The target was a transcription factor domain-containing protein from leotiomyceta, possibly a single domain of it, with the sequence: MAPPPSARSRLNQFCQEIESTPDISEELKEHLVVLYFKWEQPWCQLVDESLFRQSMHSQGRYFSPLLLNSILAIASRYSDRPEVRSVRDDPNTAGQTFLEVAEVFLHFDLQYPSITTIQSLGILAMMYVATGSDSKGWLRHGMAVRLALDMGFNLDHPSLSKSNVLPDVEKKLRRQIHWALYCTDKTWASYTGRVCTMLVCMIPHQPSIVPTITQWTFIA

The starting design was an 86-residue minibinder: DEEELLELAMSDEEINGEELEEALDFVKEQFEAALKARPDLSEEDKEKFRRAFEIFKEKFRVAKKNGIDITRKELFFMFFHIMAKI

Predicted complex (target, then binder):
């Protein structure tokens, strides 16, 4: 007798629910993408707008449904449109449906991680902090850092091939993501006393030496 | 008082619009002090940080206007993200 198929059945049900969910209008999608690059990108630079938009049209390397839904989730907080809310009259539910869809895509993308997987984890971590789910945020951040290191986002990685194998635009984007993850890692250490995930020697710059507020809580 | 600041920074309580503006004024003072403590930064770089900080303030105002619950904890976490870059 086969074991209960509840895990497979639950996965199939989630996939079917995603398939049956209506796509958002192109107008709402563009509205939210604009809000992301207006309000999130300036202080947490995980995504290159040009590469993302070009890849969205060409099915390129710098777009994924996971990344899109992560962007839509966090951007929903800056929209006054009721359709971004899972409960129309509760603004605090803004982006919840996009977040749930992103988590389903993440489950599959972790089998074959890409640069968009790392970017999405960084965005989801910030979304979870914003909504008070600190442990979920910290775990998503840790996953982003570990995947970035595993994929060789550390600076000079000639062992797999010559430095010319990657396009210059991807080398630049990897460095940008690595820097953003480093800044977020410092914030987690300073804010919550959690162990820094990234070693300083893996990053060529020492961007901050003196954490201000967390010195009062976590430094002996 | 720095102990009162730390207690405020760890608060999970929602803040109203007036409290949000007071918190934003406070973190602006800390932000400007941090820039002043970095004379090695060019004025061009300092202006880039000021632009990012103004966007940081405005995004919380937009979220609050939309009815999103804002806590001091979230605000200070995100403020430290800017500070980590300085």
């Amino acid at each position: 007798m086969a074991p209960p198929p509840s895990a497979r059945s639950r996965l199939n049900q989630f996939c079917q629910e995603i398939e049956s969910t209506p796509d958002i209008s192109e107008e709402l999608k563009e509205h939210l993408v604009v809000l992301y690059f207006k309000w999130e990108q300036p202080w947490c630079q995980l995504v290159d707008e040009s590469l993302f938009r070009q890849s969205m049209h060409s099915q390129g390397r710098y777009f994924s449904p996971l990344l899109l839904n992560s962007i839509l989730a966090i951007a929903s907080r800056y929209s006054d449109r009721p359709e971004v809310r899972s409960v129309r009259d509760d603004p605090n539910t803004a982006g919840q449906t996009f977040l749930e869809v992103a988590e389903v895509f993440l489950h599959f993308d972790l089998q074959y991680p890409s640069i968009t997987t790392i970017q999405s984890l960084g965005i989801l971590a910030m979304m979870y902090v914003a909504t008070g789910s600190d442990s979920k945020g910290w775990l998503r951040h840790g996953m982003a850092v570990r995947l970035a290191l595993d994929m060789g986002f550390n600076l000079d990685h000639p062992s797999l091939s010559k430095s010319n194998v990657l396009p210059d635009v991807e080398k630049k984007l990897r460095r940008q993501i690595h820097w953003a993850l480093y800044c977020t890692d410092k914030t987690w250490a300073s804010y919550t006393g959690r162990v820094c995930t990234m070693l300083v020697c893996m990053i060529p710059h020492q961007p901050s030496i003196v954490p201000t507020i967390t010195q009062w809580t976590f430094i002996a | 008082d720095e102990e009162e600041l730390l207690e405020l920074a760890m608060s999970d309580e929602e803040i109203n619009g007036e409290e949000l503006e007071e918190a934003l004024d406070f973190v602006k003072e800390q932000f400007e002090a941090a820039l002043k403590a970095r004379p090695d930064l060019s004025e061009e770089d300092k202006e880039k940080f000021r632009r990012a900080f103004e966007i940081f303030k405005e995004k919380f105002r937009v979220a609050k206007k939309n009815g999103i619950d804002i806590t001091r904890k979230e605000l200070f976490f995100m403020f430290f993200h800017i500070m980590a870059k300085i």

All structures and binding outcomes described here were computed, not measured.

The site was largely helical and rich in aromatic residues. The binder's third helix lay against target Trp39, Pro42, Trp43 and Tyr78, and the following loop reached target Pro91 and Asn92. Its fourth helix covered a surface that included target Met126, Val129, Cys183, Thr184, Thr187, Trp188 and Tyr191. Target Glu40, Arg77 and Asp134 supplied partners for salt bridges.

## Design 1: Ala63 to Gly

Binder Ala63, whose methyl group rested on target Tyr78, was changed to Gly. The substitution was predicted to impair binding and was dropped. Gly63 only grazed target Arg77, the binder shifted, and its Asn66 lost a hydrogen bond to the Arg77 backbone. Removing the methyl group probably cost both packing and helix stability.

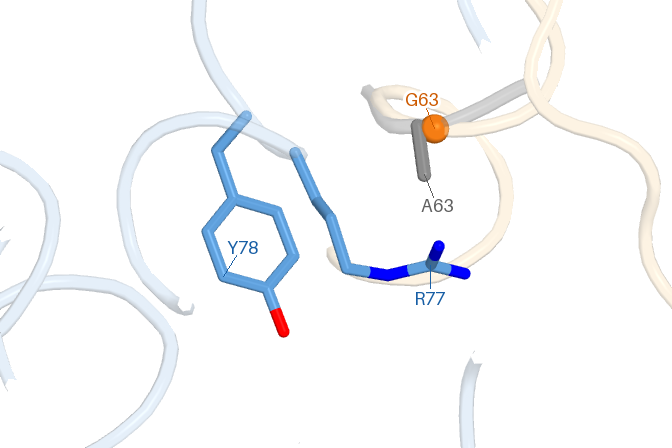
Binder Ala63 to Gly beside target Arg77 and Tyr78, with the old side chain in gray, the new in orange and target residues in blue. Only one of the repeated predictions is pictured each time, with dashes for its possible hydrogen bonds; some don't hold up in repeat predictions, and the text doesn't count them.

## Design 2: Met78 to Lys

In the fourth helix, binder Met78 lay against target Trp43 and Met126 and was replaced by Lys. By the model, this design was more likely to bind, and it became the best design so far. The binder moved, and Lys78 kept the Trp43 contact, left Met126 and sat near the like charge of target Arg77. These contacts did not explain the gain.

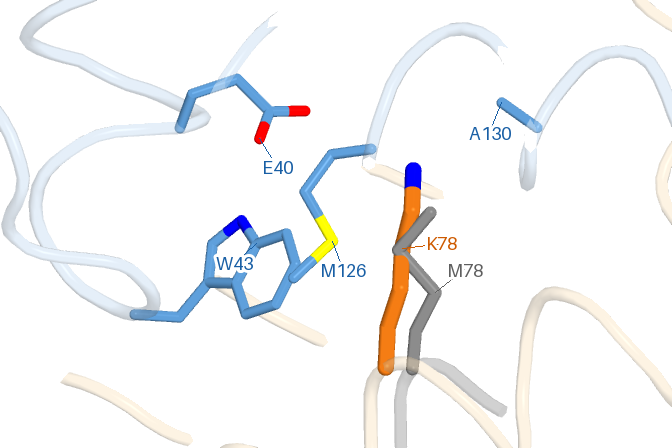
Binder Met78 to Lys, with target Glu40, Trp43, Met126 and Ala130.

## Design 3: Phe80 to Leu

Binder Phe80, in contact with target Thr187 and Trp216, became Leu. The model rated the result less likely to bind than the best design so far, so Phe stayed. Leu80 merely brushed target Thr187 and Ser190, and the binder settled differently. The smaller side chain probably could not span the space that the ring had filled.

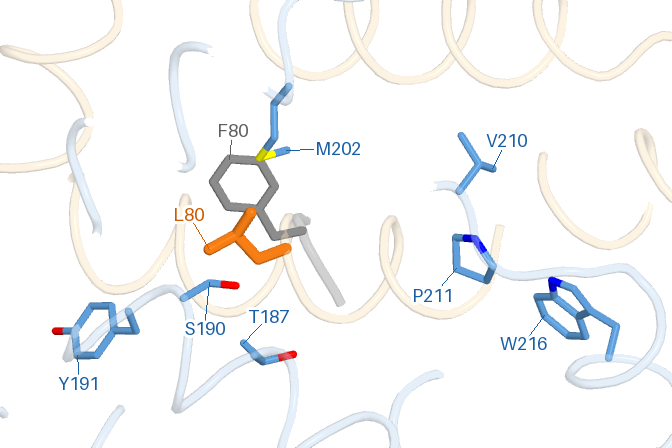
Binder Phe80 to Leu among target residues including Thr187, Ser190 and Trp216.

## Design 4: Phe77 to Met and His81 to Phe

Binder Phe77 to Met was combined with His81 to Phe. Phe77 had nestled among target Met126, Val129, Thr187, Trp188 and Tyr191, while His81 had touched target Trp43, Cys44, Ala180 and Cys183 and hydrogen-bonded to Thr184. Predicted binding was about the same, and neither substitution was kept. Met77 gave up target Met126 and Thr187, but Phe81 picked up both, so redistributed packing may have offset the losses.

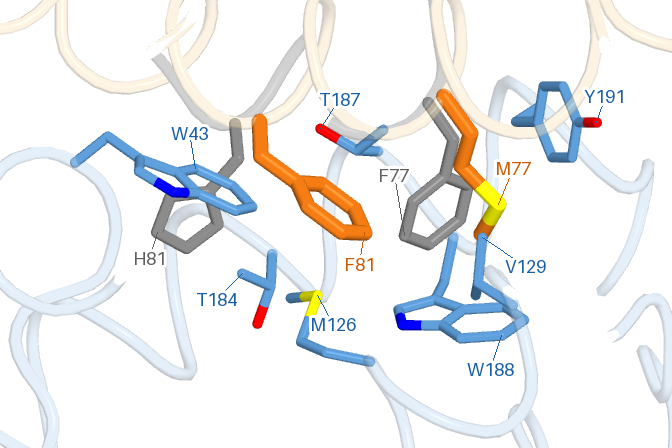
Binder Phe77 to Met and His81 to Phe, with target residues including Trp43, Met126, Thr184 and Tyr191.

## Design 5: Lys59 to Gly

Binder Lys59 was cut back to Gly. It had lain along target Trp39, Trp43 and Tyr78, forming a salt bridge with Glu40 and a hydrogen bond to Tyr78. The change was predicted to improve binding and was carried forward with Lys78. Gly59 scarcely reached target Trp39 and Tyr78, and binder Ala63 also came away from Tyr78. Lost contacts alone could not account for the result. Possibly, stripping water from a lysine among these rings had cost more than its interactions repaid.

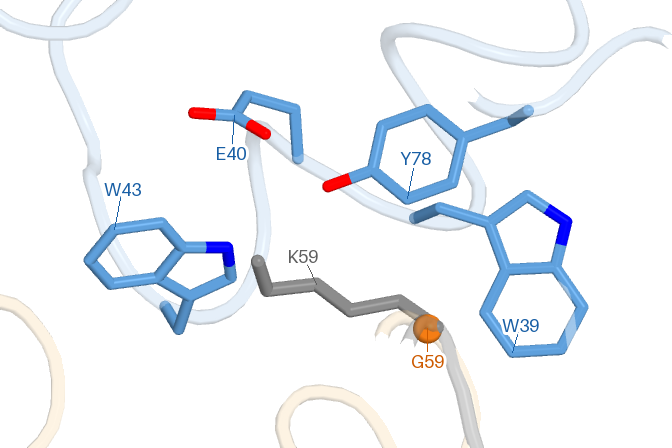
Binder Lys59 to Gly, with target Trp39, Glu40, Trp43 and Tyr78.

## Design 6: Ile68 to Val

Binder Ile68, a loop residue resting on target Arg77 and Pro91, was shortened to Val. The design was about as likely to bind, by the model, and Ile was retained. Val68 reached the same partners, suggesting that the extra carbon of isoleucine added little.

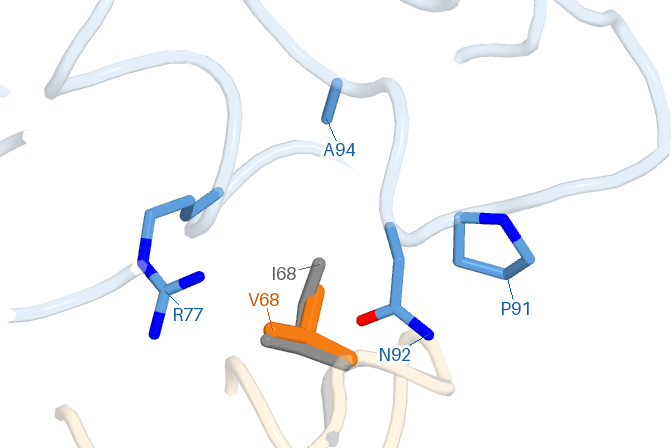
Binder Ile68 to Val near target Arg77, Pro91, Asn92 and Ala94.

## Design 7: Ala37 to Val and Val62 to Ala

This design paired binder Ala37 to Val with Val62 to Ala. Ala37 had no lasting contact with the target, whereas Val62 lay against target Trp39 and Tyr78. Together the substitutions were predicted to impair binding, and both were discarded. Neither new residue engaged the target, and polar contacts gained elsewhere did not compensate. Lost packing at position 62 was the likelier cause, although an effect of Val37 on the fold could not be excluded.

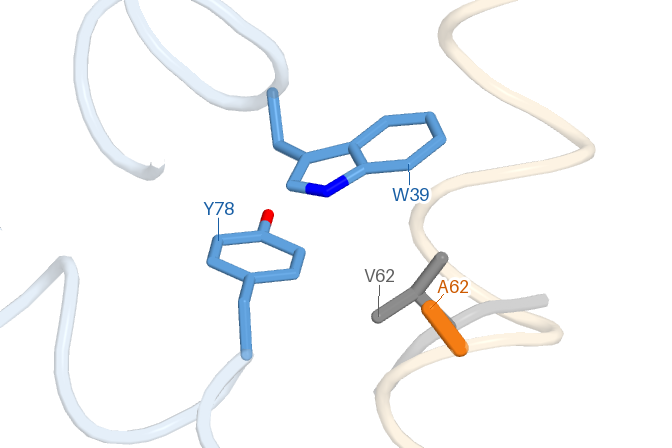
Binder Val62 to Ala beside target Trp39 and Tyr78.

## Design 8: His81 to Asn

Binder His81 was replaced by Asn. In the best design so far it touched target Trp43, Cys44, Met126 and Cys183 and hydrogen-bonded to Ala180, Thr184 and Thr187. The model found little difference in the likelihood of binding, and His remained. Asn81 lost the ring's packing but still hydrogen-bonded to Thr184 and Thr187, while the binder backbone gained bonds to target Tyr191. Taken with design 4, this suggested that either polar bonding or nonpolar packing could serve here.

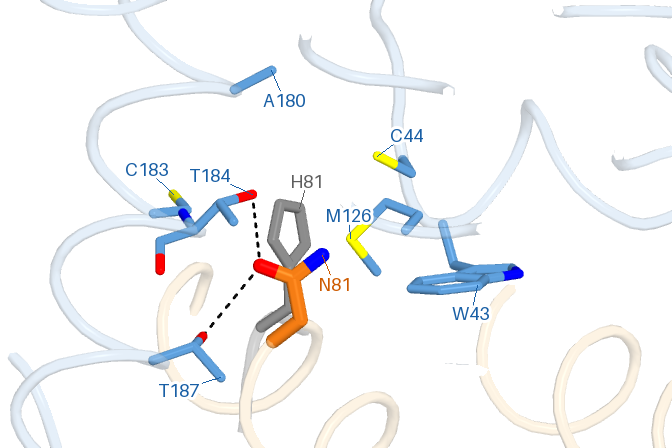
Binder His81 to Asn, with target residues including Trp43, Cys183, Thr184 and Thr187.

## Design 9: Lys48 to Arg

Binder Lys48, in the third helix and without a regular target partner, became Arg. Predicted binding was essentially unchanged, and the substitution was set aside. Arg48 found no partner either, and preserving a charge outside the interface presumably altered little.

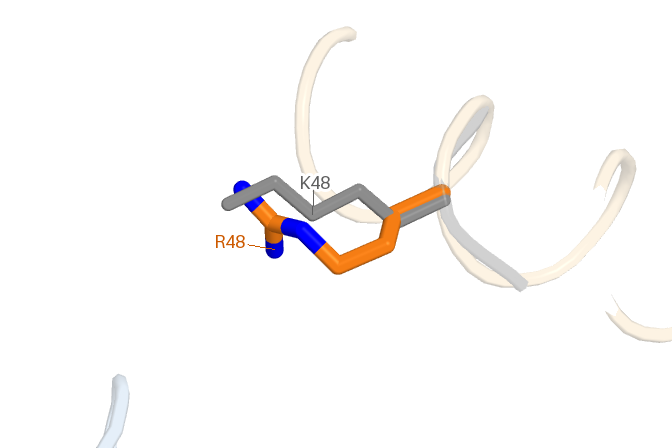
Binder Lys48 to Arg, with no target residue near enough to be drawn.

## Design 10: Phe56 to Tyr and Lys78 to Asn

Binder Phe56 to Tyr and Lys78 to Asn were made together. Phe56 had no persistent target contact, and Lys78 leaned on target Trp43. By the model, the pair left binding about as likely as before, and it was not adopted. Tyr56 and Asn78 both touched Trp43, as did binder Ala52. A positive charge at position 78 thus seemed dispensable here, though the added packing may have masked its loss.

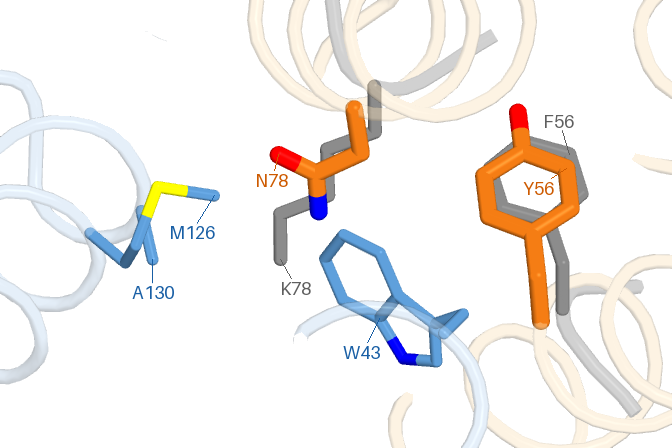
Binder Phe56 to Tyr and Lys78 to Asn, with target Trp43, Met126 and Ala130.

## Design 11: Glu58 to Ile and Lys85 to Gln

Binder Glu58, which lay on target Trp39, became Ile. Binder Lys85, which touched target Cys183 and hydrogen-bonded to the Trp43 backbone, became Gln. The binding prediction hardly moved, and neither change was carried forward. The new residues reproduced those contacts, which probably did not depend on charge.

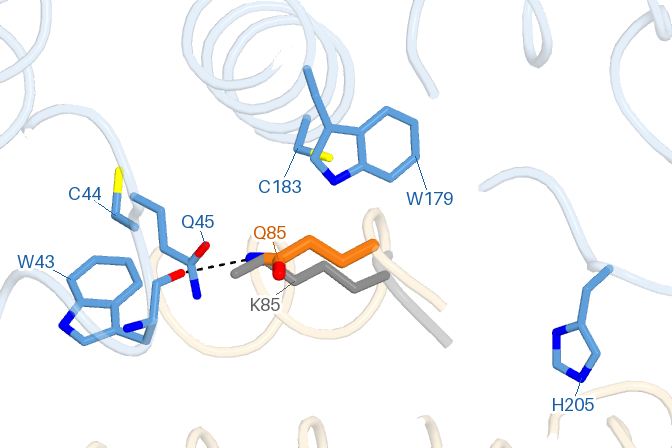
Binder Lys85 to Gln, with target residues including Trp43, Cys44 and Cys183.

## Design 12: Ile70 to Gln and Met83 to Tyr

Binder Ile70 to Gln accompanied Met83 to Tyr. Ile70 had just skimmed target Arg77, and Met83 had rested on Val210 and Pro211 in a target loop. The design was less likely to bind, by the model, and was rejected. Neither new side chain held a contact with the target. A rigid tyrosine may have fitted that loop less well than flexible methionine, but the two substitutions were not tested separately.

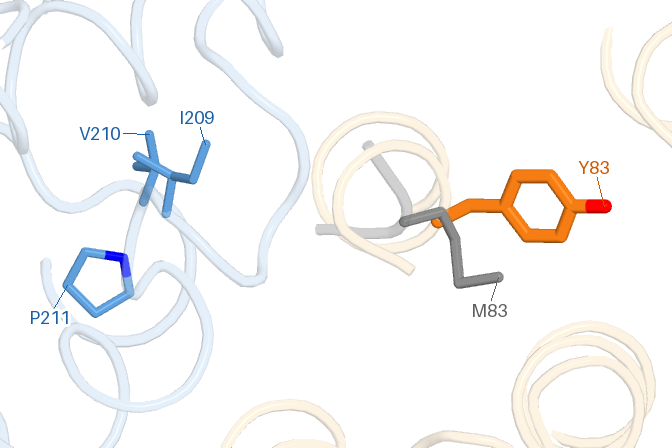
Binder Met83 to Tyr beside target Ile209, Val210 and Pro211.

## Design 13: Ala52 to Ile and Ala63 to Leu

Two residues of the binder's third helix were enlarged, Ala52 to Ile and Ala63 to Leu. Ala52 had made only glancing contact with target Pro42 and Trp43, and Ala63 with target Arg77. The pair was predicted to improve binding and joined Gly59 and Lys78 in the best design so far.

Ile52 now sat against target Pro42 and Trp43, and Leu63 against target Arg77 and Tyr78. Binder Lys78 gained a salt bridge with target Glu40, and binder His81 a hydrogen bond to the Trp43 backbone. The larger nonpolar side chains probably filled space that alanine had left open, although neither could be credited alone.

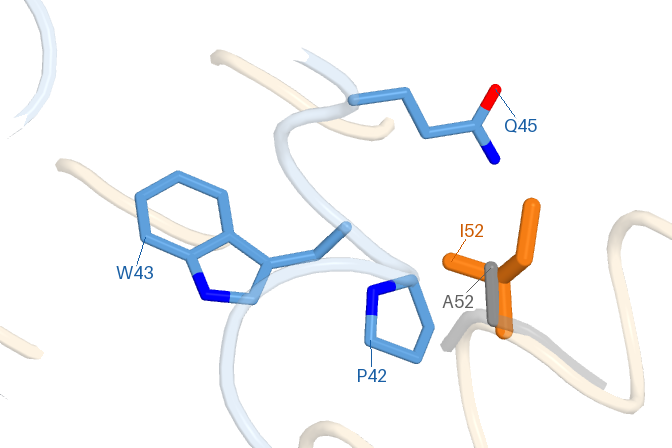
Binder Ala52 to Ile, with target Pro42, Trp43 and Gln45.

## Design 14: Lys78 to Tyr and His81 to Phe

Binder Lys78 to Tyr was combined with His81 to Phe. Lys78 had touched target Trp43, paired with Glu40 and hydrogen-bonded to target Tyr78; His81 had hydrogen-bonded to target Trp43, Thr184 and Thr187. Binding was predicted to be impaired, so both earlier residues stayed.

The new tyrosine contacted target Trp43 and Met126 but offered Glu40 a hydrogen bond in place of a salt bridge. Phe81 kept the histidine's packing without its hydrogen bonds, and binder Lys85 lost its bond to the Trp43 backbone. Since Phe81 had been tolerated in design 4, the cost may have come from the tyrosine, or from two bulky rings together disrupting the polar network.

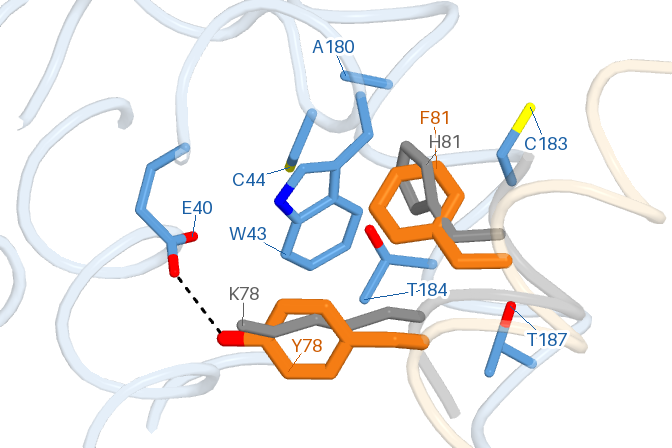
Binder Lys78 to Tyr and His81 to Phe, with target residues including Glu40, Trp43 and Thr184.

## Design 15: Asp69 to Asn

Binder Asp69, hydrogen-bonded to target Asn92 through both backbone and side chain, became Asn. The model judged binding similarly likely, and Asp was kept. Although the binder shifted, Asn69 preserved these bonds, which apparently needed no negative charge.

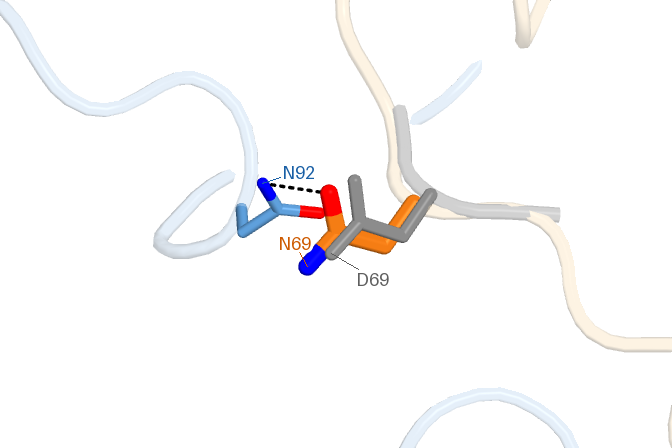
Binder Asp69 to Asn beside target Asn92.

## Design 16: Asn66 to Leu

Binder Asn66 was changed to Leu. It had touched target Asp80 and hydrogen-bonded to the backbone of target Arg77 and Tyr78. The substitution was predicted to leave binding much as it was and was not taken up. Leu66 lay against target Tyr78, Ser79 and Asp80, so new packing may have roughly balanced the lost hydrogen bonds.

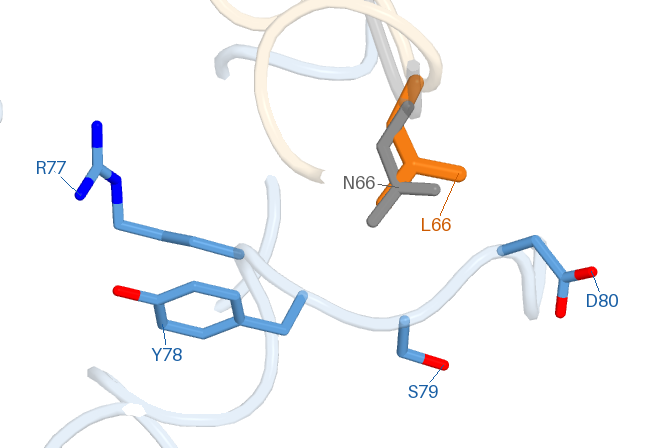
Binder Asn66 to Leu, with target Arg77, Tyr78, Ser79 and Asp80.

## The final design and the site's preferences

The best design overall was design 13, which carried Ala52 to Ile, Lys59 to Gly, Ala63 to Leu and Met78 to Lys. By the model, it was far more likely to bind than the starting design, and its interface was predicted with confidence.

Its sequence was: DEEELLELAMSDEEINGEELEEALDFVKEQFEAALKARPDLSEEDKEKFRRIFEIFKEGFRVLKKNGIDITRKELFFKFFHIMAKI

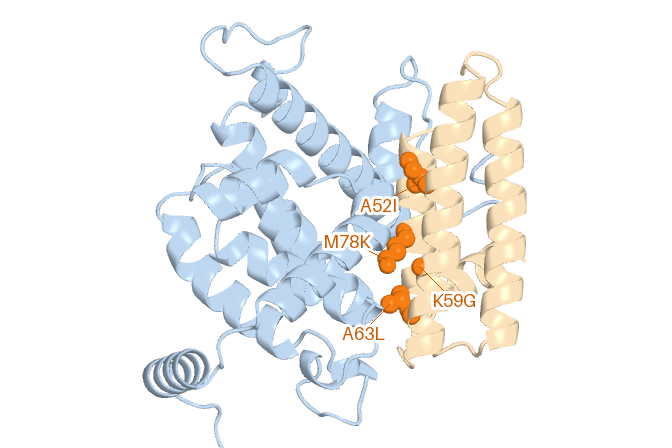
The final complex, with the target in pale blue, the binder in pale orange and the side chains that differ from the start as orange spheres.

The predictions favored a third helix that covered target Trp39, Pro42, Trp43 and Tyr78 with aliphatic side chains at binder positions 52, 55, 62 and 63, and that had Gly rather than Lys at 59. On the fourth helix they favored Lys over Met at 78 and Phe over Leu at 80. Binder position 77 buried a large nonpolar side chain, while His81 supplied both packing and hydrogen bonds, though each tolerated replacement. Salt bridges from binder Lys73 and Glu74 to target Asp134 and Arg77 were present at start and finish but were never tested, and charge seemed to matter little at binder positions 58, 69 and 85.

The changes to avoid, by these predictions, were mostly those that withdrew nonpolar contact: Gly at binder position 63, Leu at 80 and, on the evidence of paired substitutions only, Ala at 62 and Tyr at 83. Tyr at 78 together with Phe at 81 was also disfavored.